User: My target is a helix-turn-helix domain-containing protein from an unclassified Microbacterium, possibly just one domain of it: MPSRVLALVAEQLRAFRNAGGFSQEEMAEKIDCSIPTYRCLEQATPDPTHIPDPKLSTLMRVLHTLDLDEALLDALKGIDSTERPLDGEAG

My starting binder is a nanobody: QVQLVESGGGLVQAGGSLRLSCAASGFTRSILRMYWYRQAPGKEREWVAAISVLSGITRYADSVKGRFTISRDNAKNTVYLQMNSLKPEDTAVYYCNVETFVGRGGTRNYWGQGTQVTVSA

Modelled complex:
């Protein structure tokens, strides 16, 4: 569900900002989005009725900043495998 | 001025250890991540390890996991690569790379000049 993914990203954004001592304005500058857009991303919850709608480029910059683009790449490589095991192991 | 000063390269026998250092200075904006890359003769430069400055999260290429450790000195903006159980295939020029924020939502990577690591059989 998109809301669950963005809620986890929001948790990571809050942790990143707190660790650096950054304001929300500074975070918006770093990822190149408006302050309202940044607040929406940072405040995302698992509620499926409130899904942030960022530009793809903004989301990609967020994922890169958070070091989550590597995990996304690994997951996509696993989907592309035609020999993925069917033995019931969940990742 | 941005400066990256690498050290610790050299010649070592297989199974040996080396520790590389890279001192970063002159950065006026927040450093996001620090990296080690390497380039063997006749091959493309490849990523080896990364450390995220704020979180301390580390990542490694599969070929070095369990043998190499990246670390950082919080006080000095210095990144290290501890290389253990070295193999001849680890022979390469090792490059420090620092990724820093720039204005308008971008980052920029700065490269060191590299340090040679040679692992003899």
């Amino acid at each position: 569900m998109p809301s669950r993914v963005l809620a986890l990203v929001a948790e990571q954004l809050r942790a990143f900002r707190n660790a650096g001592g950054f304001s929300q304005e500074e975070m918006a500058e770093k990822i190149d989005c408006s302050i309202p857009t940044y607040r929406c991303l940072e405040q995302a919850t698992p509620d499926p009725t409130h899904i942030p709608d960022p530009k793809l480029s903004t989301l990609m910059r967020v994922l890169h900043t958070l070091d989550l683009d590597e995990a996304l790449l690994d997951a996509l490589k696993g989907i592309d495998s035609t020999e993925r095991p069917l033995d019931g192991e969940a990742g | 001025q941005v400066q990256l000063v690498e050290s610790g390269g050299g010649l070592v026998q297989a199974g040996g250890s080396l520790r590389l250092s890279c001192a970063a200075s002159g950065f006026t904006r927040s450093i996001l991540r620090m990296y080690w890359y390497r380039q063997a003769p006749g091959k493309e430069r490849e990523w080896v390890a990364a450390i995220s400055v704020l979180s301390g999260i580390t990542r490694y290429a599969d070929s070095v996991k369990g043998r190499f450790t990246i670390s950082r000195d919080n006080a000095k903006n210095t990144v290290y690569l501890q290389m253990n159980s070295l193999k001849p295939e680890d022979t390469a020029v090792y490059y420090c790379n620092v990724e820093t924020f720039v204005g308008r939502g971008g980052t920029r990577n700065y490269w060191g000049q590299g340090t040679q690591v040679t692992v003899s059989a």

Where does it sit on the target?

Expert: It is modelled on a mostly helical surface, where the target's F16, A19 and F22 form a hydrophobic patch alongside the more polar E29, K30, H64, T65 and D67. Numbering is sequential along each chain, not by an antibody scheme. All structures and changes in binding here are predictions, not measurements.

User: After Y35R, how well does this binder bind?

Expert: About as well as before, by prediction. Neither tyrosine nor arginine at this CDR1 position keeps a contact with the target, so the new charge seems to have no partner. The starting design remains the running best.

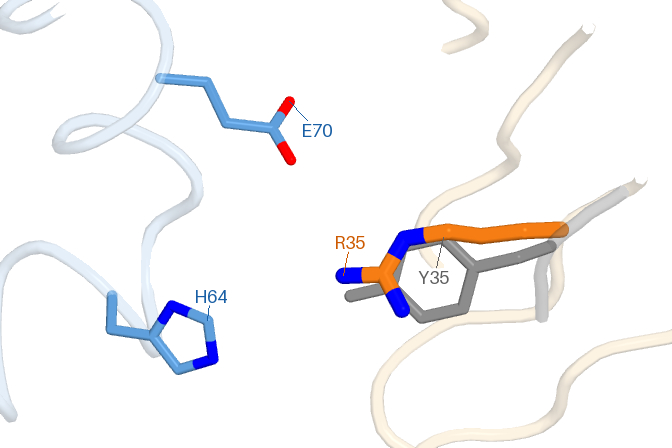
Y35R near the target's H64 and E70, with the old side chain gray, the new one orange and target residues blue. Dashes in these pictures mark polar contacts in a single prediction; some don't hold up in repeat predictions, and the text doesn't count them.

User: Is the L54I variant worth synthesizing if my goal is tighter binding?

Expert: Likely yes, as it is predicted to bind better. In CDR2, leucine lies against the target's F16, A19, G20 and F22. Isoleucine keeps all but G20, while the binder's S52 loses its hydrogen bond to target D67. Branching nearer the backbone may suit this patch, though the contacts alone don't explain the gain. L54I carries forward.

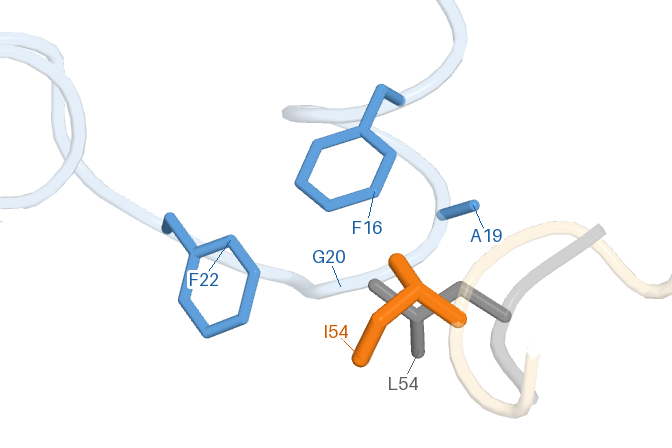
L54I with the target's F16, A19, G20 and F22.

User: Explain what adding S55T does to binding.

Expert: It enhances predicted binding. Serine at this CDR2 position has no lasting contact, whereas threonine reaches target F16, plausibly because its extra methyl group suits the aromatic ring. Elsewhere, salt bridges form from binder R59 to target D67 and from binder R104 to target D32, while binder L32 leaves target T65. The running best is now L54I/S55T.

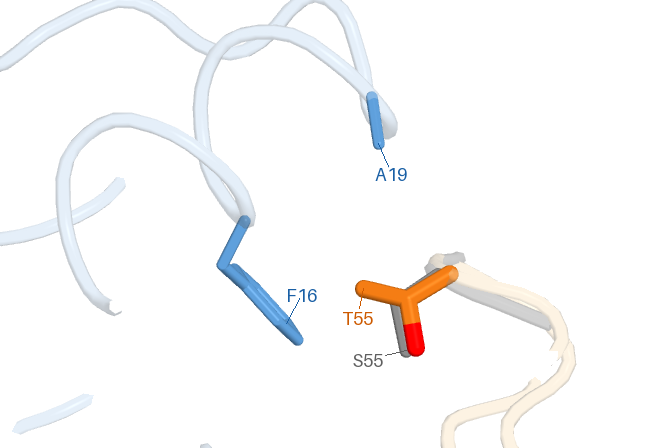
S55T with the target's F16 and A19.

User: Does I54V make this a better binder?

Expert: No, it is computed to be much the same. Valine covers the target's F16, A19 and F22 as isoleucine does, and binder L32 regains target T65. Both side chains branch at the beta carbon, so that shape may matter more than the extra carbon. I54 stays.

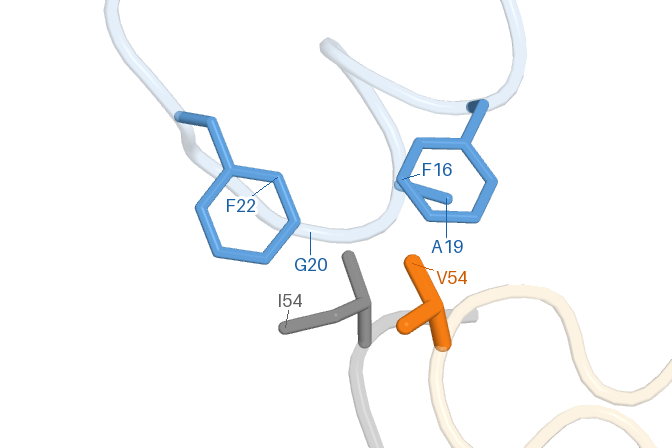
I54V with the target's F16, A19, G20 and F22.

User: How does F101S change affinity for the target?

Expert: It is predicted to lower it sharply. In the running best, this CDR3 phenylalanine rests on target K30. The serine variant cannot be placed reliably, so its contacts are unknown, but a small polar group is probably a poor replacement for a ring against lysine's hydrocarbon stem.

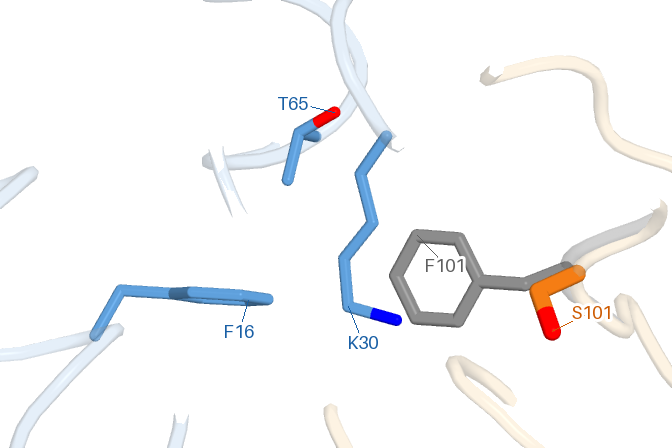
F101S laid onto the earlier design's pose, with the target's F16, K30 and T65.

User: After E99L, how well does the nanobody bind?

Expert: Far less well, by prediction. The CDR3 glutamate lies against target H64 and hydrogen-bonds to it, and with leucine no dependable binding arrangement emerges. Leucine's side chain cannot make that bond, which suggests the histidine needs a polar partner.

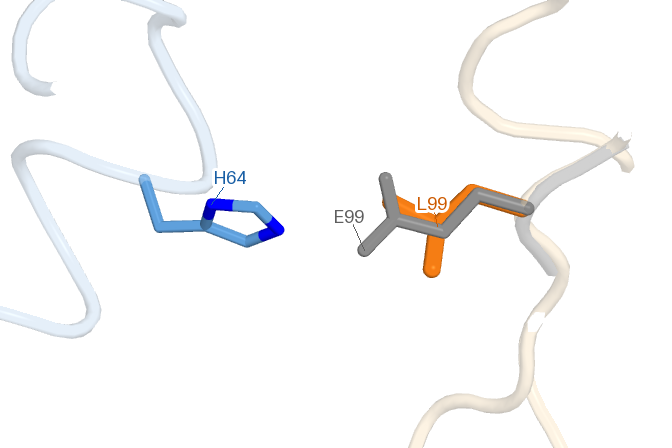
E99L laid onto the earlier design's pose, with the target's H64.

User: Is L32G worth synthesizing for tighter binding?

Expert: No, it is expected to bind much worse. This CDR1 leucine contacts target F16, and the glycine variant's position on the target is uncertain. Removing the side chain probably takes away hydrophobic contact and may also loosen the loop.

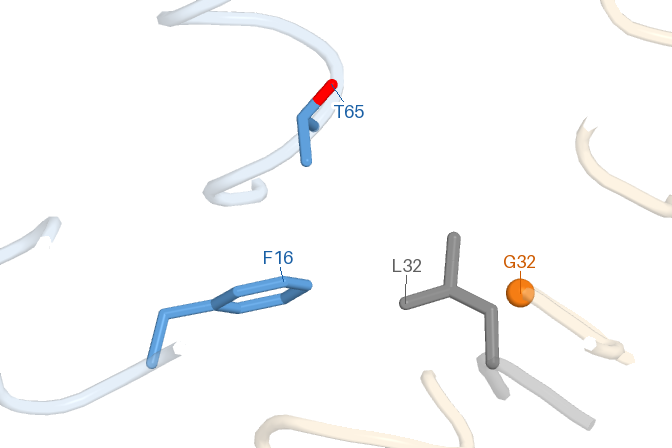
L32G with the target's F16 and T65.

User: Explain what S52N does to binding.

Expert: It strengthens modelled binding. In the running best, this CDR2 serine holds no steady contact. Asparagine hydrogen-bonds to target D67 and the backbone of target T65, probably because its amide reaches farther than a hydroxyl.

The binder also gains contacts from L32 to target T65 and from F101 to target F16, plus a backbone hydrogen bond from G106 to target K30. Target D67 loses its salt bridge with binder R59 and its packing against binder R33. The running best becomes S52N/L54I/S55T.

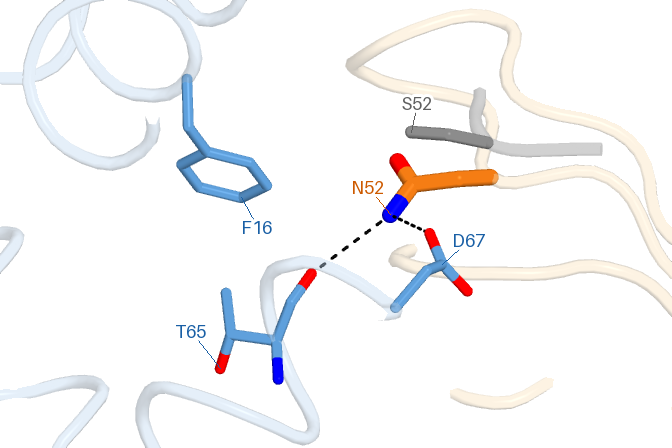
S52N with the target's F16, T65 and D67.

User: Does S30N make it a better binder?

Expert: No, the prediction is essentially unchanged. In CDR1, serine sits against target F22, whereas asparagine only grazes target K30, and the backbone bond from binder G106 disappears. Neither lost contact seems decisive. The substitution is not kept.

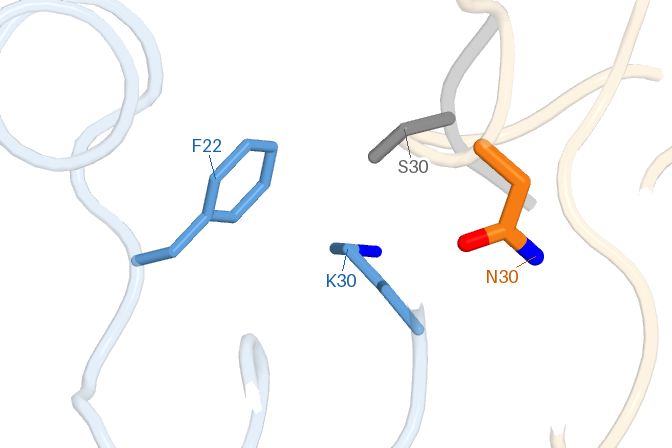
S30N with the target's F22 and K30.

User: How does F101V change affinity?

Expert: Predicted affinity falls steeply. Phenylalanine spans the target's F16 and K30, but valine reaches only K30. The binder's G106 also loses its backbone bond, although its N52 settles against target D67. Being hydrophobic is apparently not enough here; as with serine, the ring's reach is missing.

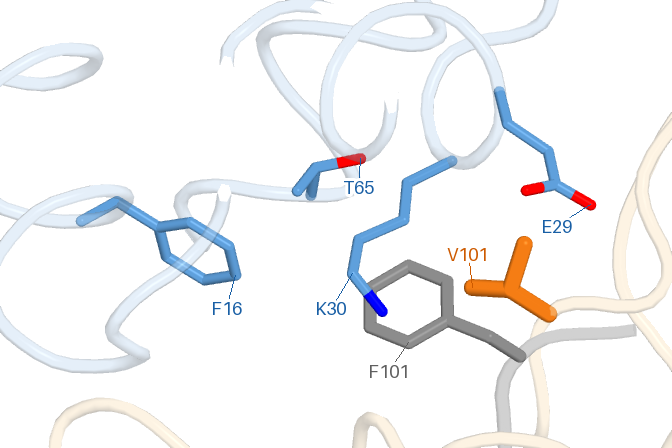
F101V with the target's F16, E29, K30 and T65.

User: After G103A, how well does it bind?

Expert: Much less well, according to the prediction. This CDR3 glycine only brushes target E29, and the alanine variant has no trustworthy placement. So slight a contact doesn't explain the loss. The loop may need glycine's backbone freedom, or may lack room for a side chain.

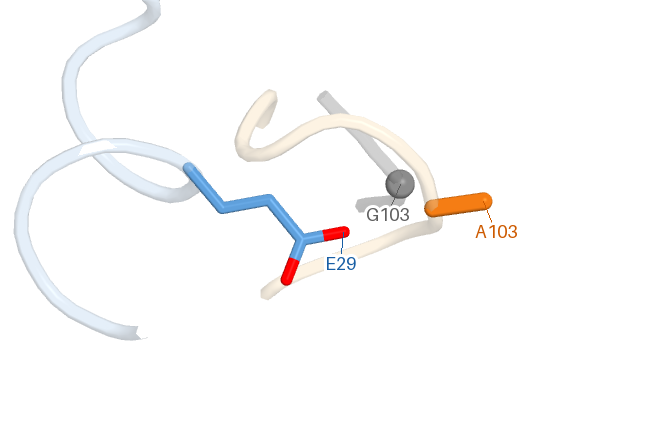
G103A laid onto the earlier design's pose, with the target's E29.

User: Is T28I worth making if I want tighter binding?

Expert: Probably not, since computed binding looks unchanged. This CDR1 position has no persistent target contact with either residue, so the added hydrophobic surface presumably goes unused. The binder keeps T28.

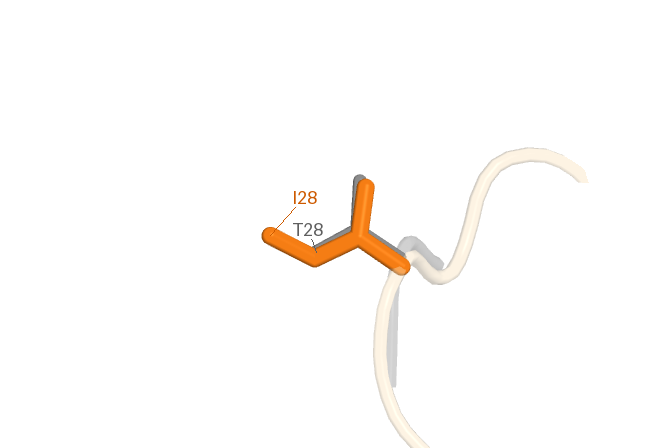
T28I, with no target residue close enough to be drawn.

User: Explain what T100V does to binding.

Expert: It leaves predicted binding about the same. Neither threonine nor the similarly shaped valine engages the target from this CDR3 position. The backbone bond between binder G106 and target K30 is lost, again suggesting it is dispensable. The running best is unchanged.

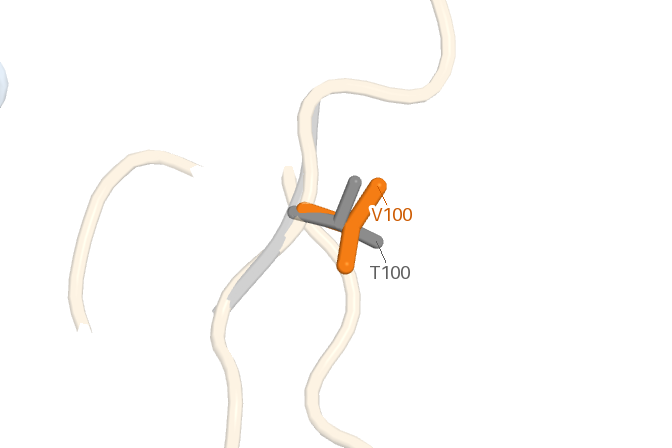
T100V, with no target residue near enough to show.

User: Does L32Q make this a better binder?

Expert: No, it is predicted to make a far worse one. Leucine nestles against the target's F16 and T65, while glutamine instead hydrogen-bonds to target K30. Binder F101 shifts from target F16 to E29, binder N52 trades its bond to the target's T65 backbone for packing against D67, and binder G106 loses its backbone bond. Together with the glycine variant, this suggests that nonpolar bulk here supports the surrounding interface.

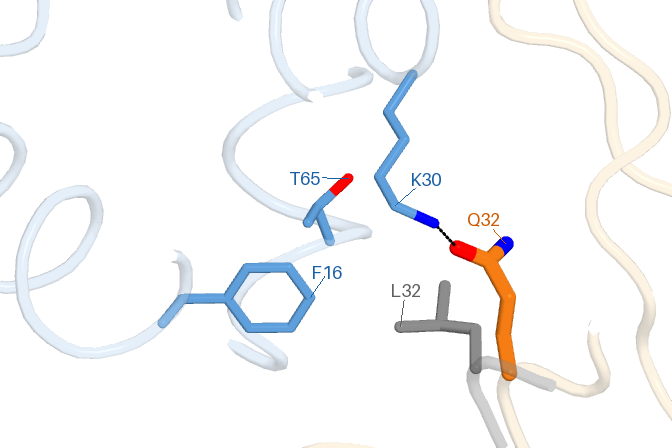
L32Q with the target's F16, K30 and T65.

User: How does G103Y change affinity?

Expert: It is expected to lower it greatly. Glycine skims target E29, and the tyrosine variant yields no convincing complex. Since small alanine and bulky tyrosine both fare badly, the loss of glycine itself is the likely cause.

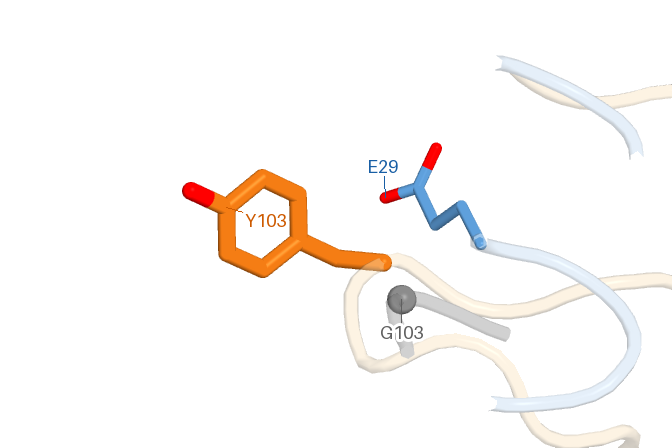
G103Y laid onto the earlier design's pose, with the target's E29.

User: After R33K, how well does the binder bind?

Expert: Far more weakly, as modelled. The CDR1 arginine lies against target H64, hydrogen-bonds to it and to the backbone of target H64 and T65, and forms a salt bridge with target D67. With lysine, the binding geometry is unresolved. The charge is preserved, so arginine's broad, flat array of hydrogen-bond donors is probably what matters.

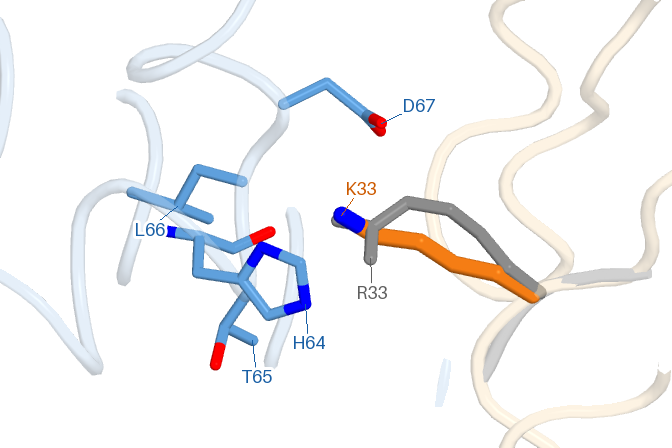
R33K laid onto the earlier design's pose, with the target's H64, T65, L66 and D67.

User: Which design is best overall?

Expert: S52N/L54I/S55T, which has a confidently modelled interface and is predicted to bind far better than the start: QVQLVESGGGLVQAGGSLRLSCAASGFTRSILRMYWYRQAPGKEREWVAAINVITGITRYADSVKGRFTISRDNAKNTVYLQMNSLKPEDTAVYYCNVETFVGRGGTRNYWGQGTQVTVSA

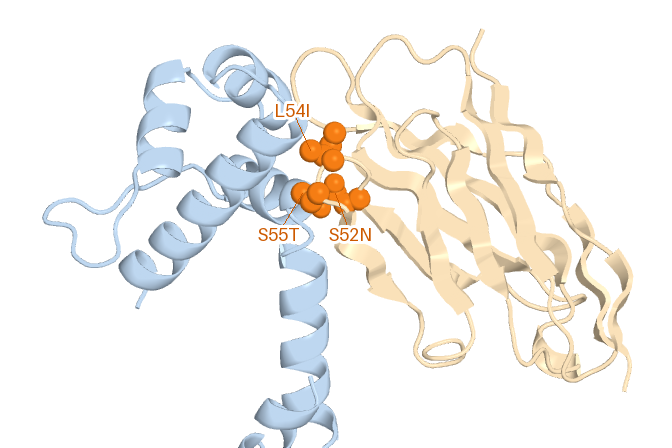
The final complex, with the target pale blue, the binder pale orange and the S52N/L54I/S55T side chains as orange spheres.

User: What does this target want from a binder?

Expert: The predictions favor nonpolar cover around the target's F16, supplied by the binder's leucine at 32, beta-branched isoleucine or valine at 54, threonine at 55 and phenylalanine at 101. Along the target's H64, T65 and D67, they favor specific polar partners in the binder: arginine at 33, asparagine at 52 and glutamate at 99. Binder position 103 does best as glycine.

They argue against shrinking the binder's L32 or F101 or making either polar, replacing its E99 with a hydrophobic residue, and treating lysine as equivalent to its R33. The substitutions tried at binder positions 28, 30, 35 and 100, which have little or no target contact, offer no predicted gain.